# Designing a minibinder for an HPr family protein

The surface this minibinder covers is mostly helical, with exposed hydrophobic side chains bordered by polar and charged ones. It belongs to an HPr family phosphocarrier protein from Desulfobacterales. All structures and binding outcomes here come from computer prediction, not from experiment.

Target sequence: MRSPDMYSANVVVSNKLGLHARPAAQIAKRAERARAGVWLISGNEEADAKSVISILMLACQRGTVVTIRAEHRMDIEVLNNIKALIENDSL

Starting binder, 84 residues: MKKELLKELKELEKILLEIANGNSAEALEKFAKKLEKLAKKFPEYAELFKKIIEYLEILAEEAKDPEDREFIKKQAKLLRKKFE

Predicted complex (target, then binder):
Amino acid sequence: MRSPDMYSANVVVSNKLGLHARPAAQIAKRAERARAGVWLISGNEEADAKSVISILMLACQRGTVVTIRAEHRMDIEVLNNIKALIENDSL
Amino acid sequence: MKKELLKELKELEKILLEIANGNSAEALEKFAKKLEKLAKKFPEYAELFKKIIEYLEILAEEAKDPEDREFIKKQAKLLRKKFE
């Protein structure tokens, strides 16, 4: 079954400390490779995935569902890389 | 207000990039002053500010100049103590 949005994915935060500074920095580093906008969405809040401070403001804890949205299909690989970072407890 | 906080945080992130570009002493002073003002104005965001200090420490790890790396690490440690 296709996702309702071709340029988005849902992911559960696995990191014990949530999206703290280190995973946020890694996410932003990968998002900088994107050609267009990439966003992290939690509830009614959204963050520019290229901004570490914006990601930190989401305050996502372990177990929180985050939606990753890429504005263009050229950035699906970046979206998948960010998904893997958020799912990976070791990063 | 949240909109005002977001504006101030964008400015704070610019200062962090100046630190990363090697003008660390002056930029760190600007960072510390601005962070302290924000913490007074928005005390309910104390945990966010602690995480921003952790980001400063990560930037120090990426500094090319060992003297800058140690200087930034020392200043981040001092800032962290203010939020304990």

Every change is made to the binder, on the best design so far, and is judged against that design.

## Trial 1

Q: What does L48F/I58A do in helix 3?

A: It is strongly disfavored by the calculation. Originally, L48 rests against target L56 and M57, and I58 against target A21 and R22. The variant cannot be placed reliably, but added bulk at one site or lost bulk at the other may spoil the fit.

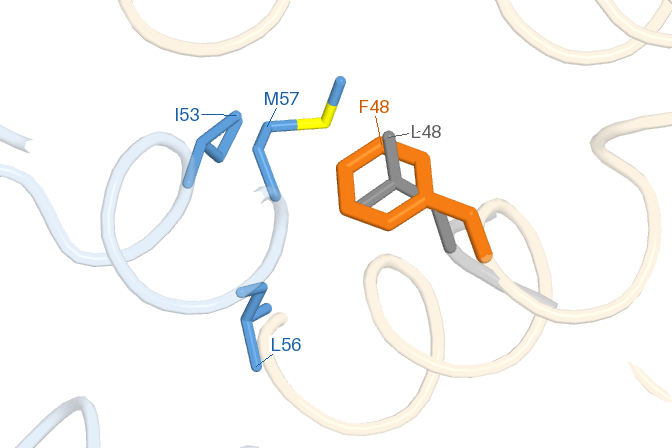
L48F beside target I53, L56 and M57, with the old side chain gray, the new one orange and target residues blue. The close-ups each come from a single predicted structure, whose polar contacts are dashed; the text goes by what most predictions agree on, which may be fewer bonds.

## Trial 2

Q: How does E13L/L48M fare?

A: Predicted binding is greatly reduced, and the binder's position becomes uncertain. E13, in helix 1, hydrogen-bonds to target S51 and the backbone of target V52, which a leucine side chain cannot do. The more flexible methionine at 48 may also contribute.

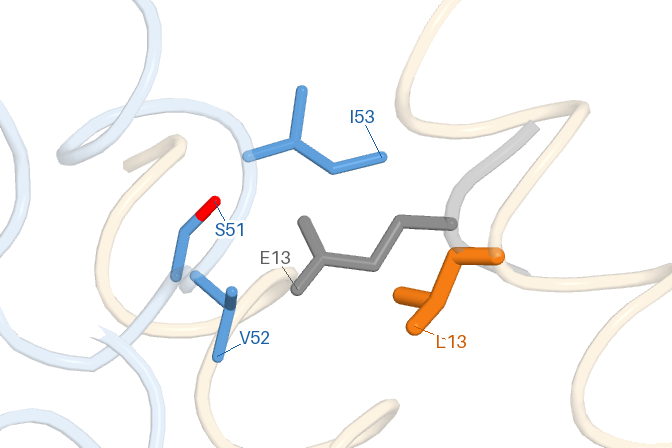
E13L, overlaid on the earlier design's pose, with target S51, V52 and I53.

## Trial 3

Q: What about K2R/E54F, in helices 1 and 3?

A: It comes out far behind in the prediction, with no dependable placement. K2 has no lasting target contact, and E54 only grazes target H20 and A21, so these contacts do not explain the drop.

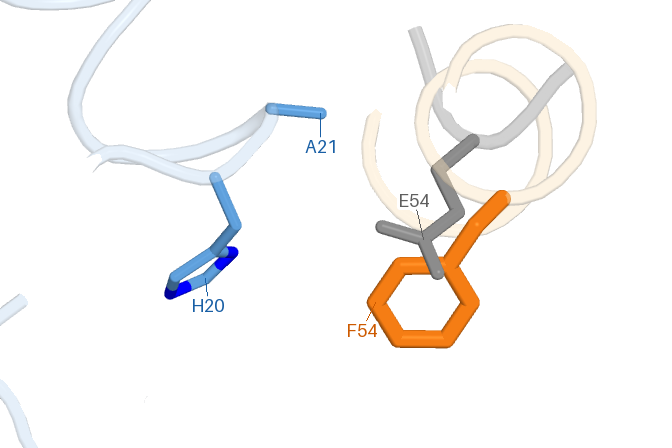
E54F with target H20 and A21.

## Trial 4

Q: What follows from E8K/K51N?

A: This is expected to be a much stronger binder, and it becomes the best design so far. K51, in helix 3, touches target L56. The shorter, neutral asparagine keeps that contact, meets target H20 and hydrogen-bonds to the backbone of target A21. Binder L5, E54 and Y55 also settle against target M57, A21 and A25, respectively.

Position 8 makes no steady contact either way, so N51 is the likelier cause, though it is not tested alone.

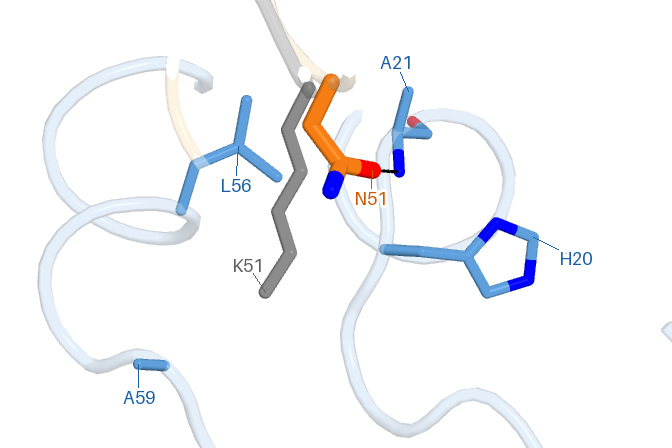
K51N with target H20, A21, L56 and A59.

## Trial 5

Q: How do neighboring changes E54M/Y55A compare?

A: They are predicted to impair binding severely. M54 still meets target A21, but Y55's ring covers target A25 and V52, whereas alanine only skims target A21 and V52. Losing that broad cover probably outweighs the contacts binder M1 and E13 gain.

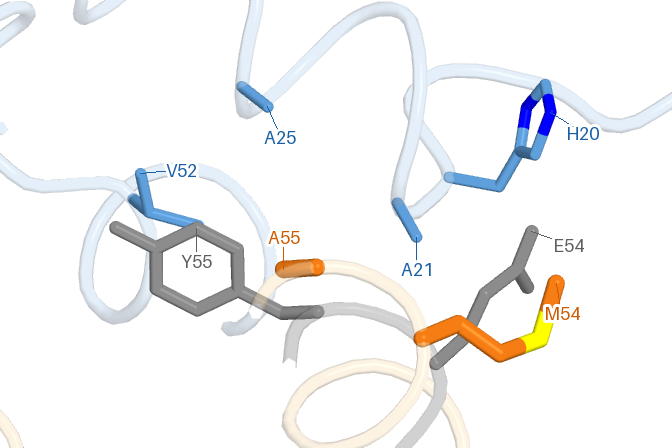
Y55A and E54M with target H20, A21, A25 and V52.

## Trial 6

Q: What happens with L9I/E13R in helix 1?

A: The calculation strongly disfavors it and yields no trustworthy arrangement. L9 lies against target I53 and M57, and isoleucine branches differently. Arginine, unlike E13, cannot accept a hydrogen bond from target S51. Either change could be responsible.

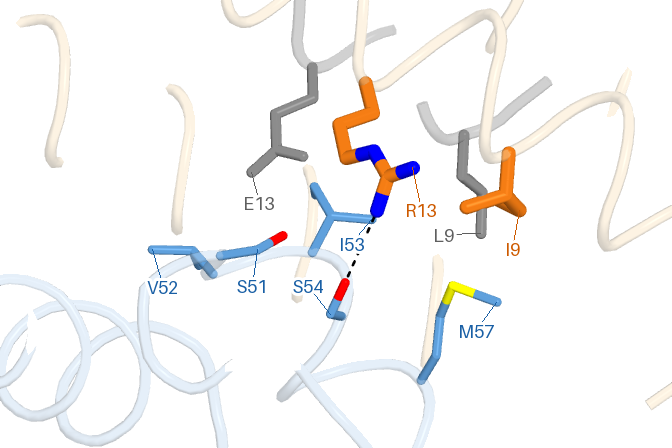
E13R and L9I with target S51, V52, I53, S54 and M57.

## Trial 7

Q: And swapping isomers, with L9I/I58L?

A: Predicted binding falls sharply. I9 keeps target M57 but loses I53, while L58 keeps target A21 and R22 but loses A25. Binder L5 also leaves target M57. Size and hydrophobicity are the same, suggesting that shape matters.

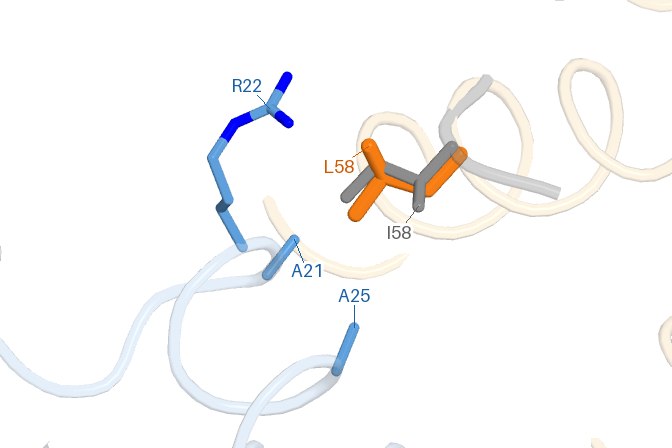
I58L with target A21, R22 and A25.

## Trial 8

Q: What is the effect of L16V/K50E?

A: A weaker binder is expected. L16, in helix 1, reaches target I53, and the shorter valine falls short, which may explain the result. Position 50, in helix 3, has no steady contact with either charge.

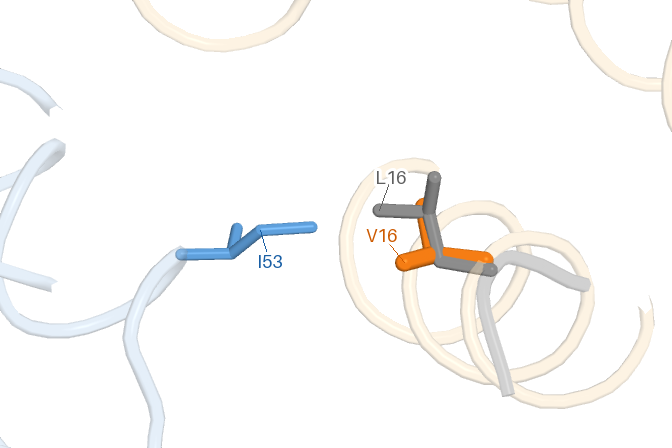
L16V with target I53.

## Trial 9

Q: Where does I58V/E61L leave helix 3?

A: The design comes out far behind in the prediction. Valine gives up I58's fit against target A21, R22 and A25, only brushing the last. Leucine cannot keep E61's salt bridge to target R22. Binder N51's backbone hydrogen bond to the target also disappears, so the damage seems to spread.

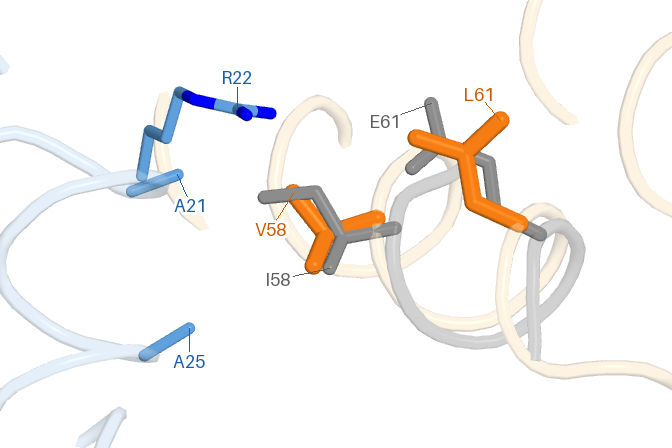
I58V and E61L with target A21, R22 and A25.

## Trial 10

Q: How does L16I/E62L do?

A: It is predicted to impair binding greatly. Isoleucine only grazes target I53, suggesting, like valine, that position 16 needs leucine's reach. In helix 3, L62 loses glutamate's faint contact with the oppositely charged target K29. Binder L5 also slips off target M57.

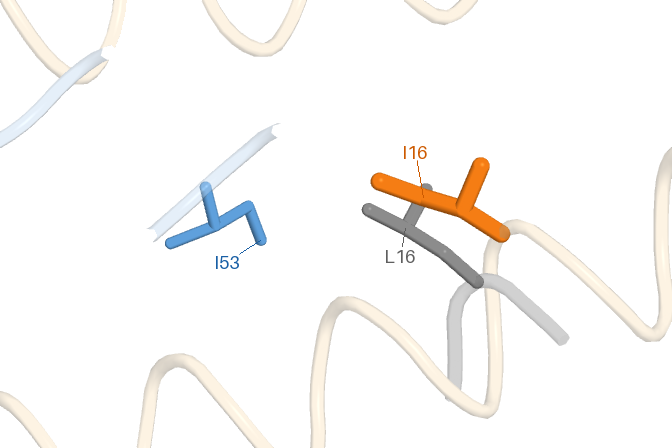
L16I with target I53.

## Trial 11

Q: What comes of L48R/E61S?

A: A much weaker binder is expected. R48 gains a salt bridge to target E45, a hydrogen bond to target M57's backbone and contact with target A59, but gives up target L56. Serine loses the bridge to target R22, and binder N51 loses target H20 and A21. The new contacts apparently cannot repay these losses.

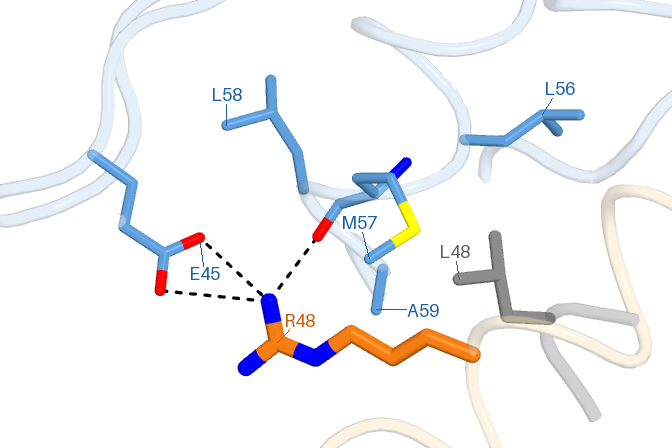
L48R with target E45, L56, M57, L58 and A59.

## Trial 12

Q: What about A27K/D68N, in helices 2 and 4?

A: Predicted binding is improved, and both changes join the best design so far. Neither position has steady target contact before or after. Yet binder K2 now meets target M57, and E13 hydrogen-bonds to the backbone of target V52 and I53. The effect is presumably indirect, and the contacts do not reveal how it arises.

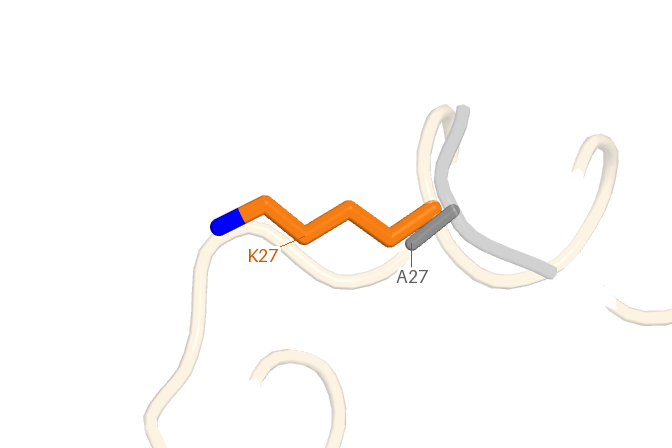
A27K, with no target residue near enough to draw.

## Trial 13

Q: And S24D/L79F, in the same helices?

A: This pair is disfavored by the calculation. Neither site steadily touches the target, old or new, but binder L9 loses target M57 and Y55 loses target A25. The changes may shift the binder's own helices.

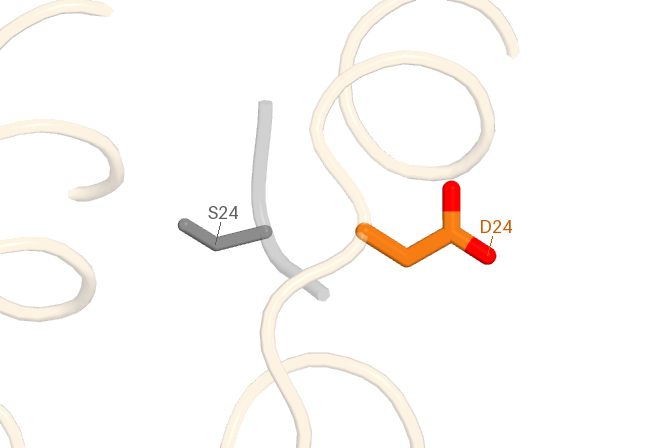
S24D, with no target residue near enough to draw.

## Trial 14

Q: How does L5W/E54K turn out?

A: It comes out behind in the prediction. The larger W5 still contacts target M57, and K54 still contacts target A21 despite its reversed charge. Binder E13 loses its hydrogen bond to target I53's backbone, a possible cause that cannot be pinned on either change.

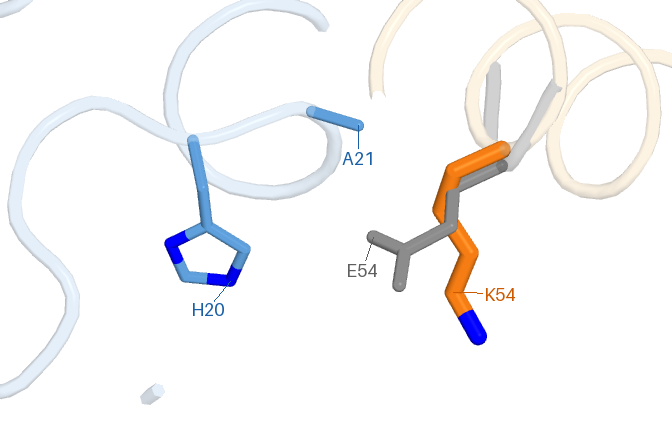
E54K with target H20 and A21.

## Trial 15

Q: What does reversing charges with E13K/E61R do?

A: Predicted binding is greatly reduced. K13 still touches target I53 but loses glutamate's hydrogen bonds to target S51 and the nearby backbone. R61 puts a positive charge beside target R22, probably turning attraction into repulsion. Binder K2, L9 and I58 lose contacts too.

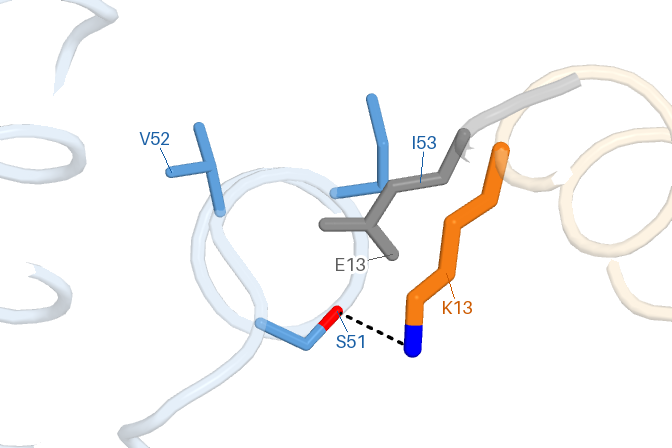
E13K with target S51, V52 and I53.

## Trial 16

Q: What results from E13M/I52L?

A: The calculation strongly disfavors it. L52, in helix 3, keeps isoleucine's contact with target I53. M13 touches that residue too, but makes none of E13's hydrogen bonds. As with the other replacements at 13, the missing carboxylate is a plausible cause.

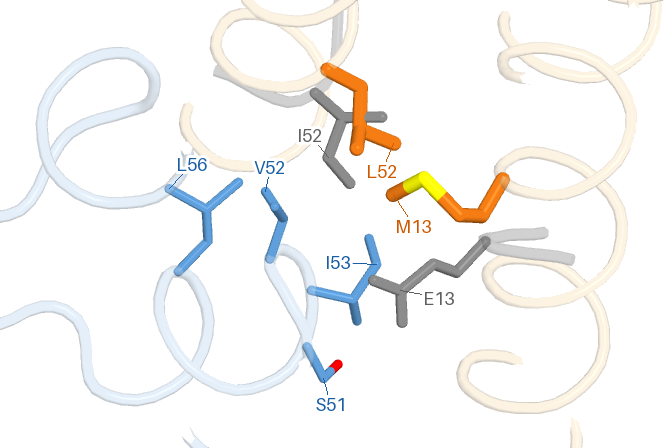
E13M and I52L with target S51, V52, I53 and L56.

## What this target wants

The best design overall is that of trial 12, carrying E8K/A27K/K51N/D68N. Its interface is modelled with confidence, and it is expected to be a much stronger binder than the start.

Final sequence: MKKELLKKLKELEKILLEIANGNSAEKLEKFAKKLEKLAKKFPEYAELFKNIIEYLEILAEEAKDPENREFIKKQAKLLRKKFE

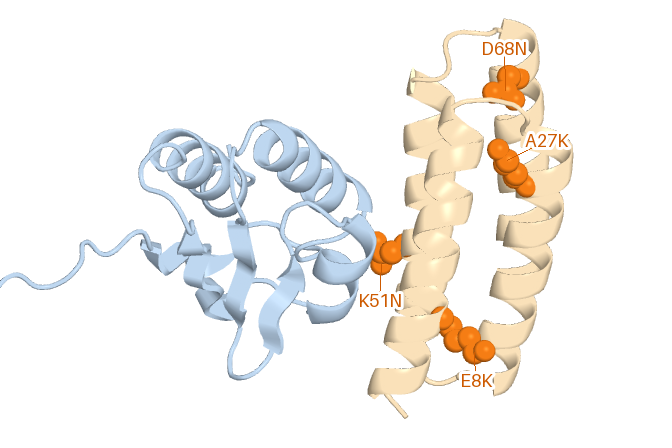
The final complex, with the target pale blue, the binder pale orange and side chains that differ from the start as orange spheres.

The predictions favor binder helices 1 and 3 carrying the interface, though paired changes make each position's role an inference. Target I53, L56 and M57 suit aliphatic cover from binder L5, L6, L9, L48 and I52, with leucine also preferred at 16. Binder Y55's ring covers target A25 and V52, and I58 fits against target A21, R22 and A25.

For polar contacts, the predictions favor glutamate at binder position 13, bonding to target S51 and the V52 and I53 backbone, and asparagine at 51, bonding to target A21's backbone. Acidic binder E61 and E62 pair with target R22 and K29. In the final model, binder K2 also pairs with target E45, and K10 hydrogen-bonds to target S54.

The predictions argue against hydrophobic or positive residues at binder position 13, removing the acid at 61, shrinking 55 or 58, and treating leucine, isoleucine and valine as interchangeable.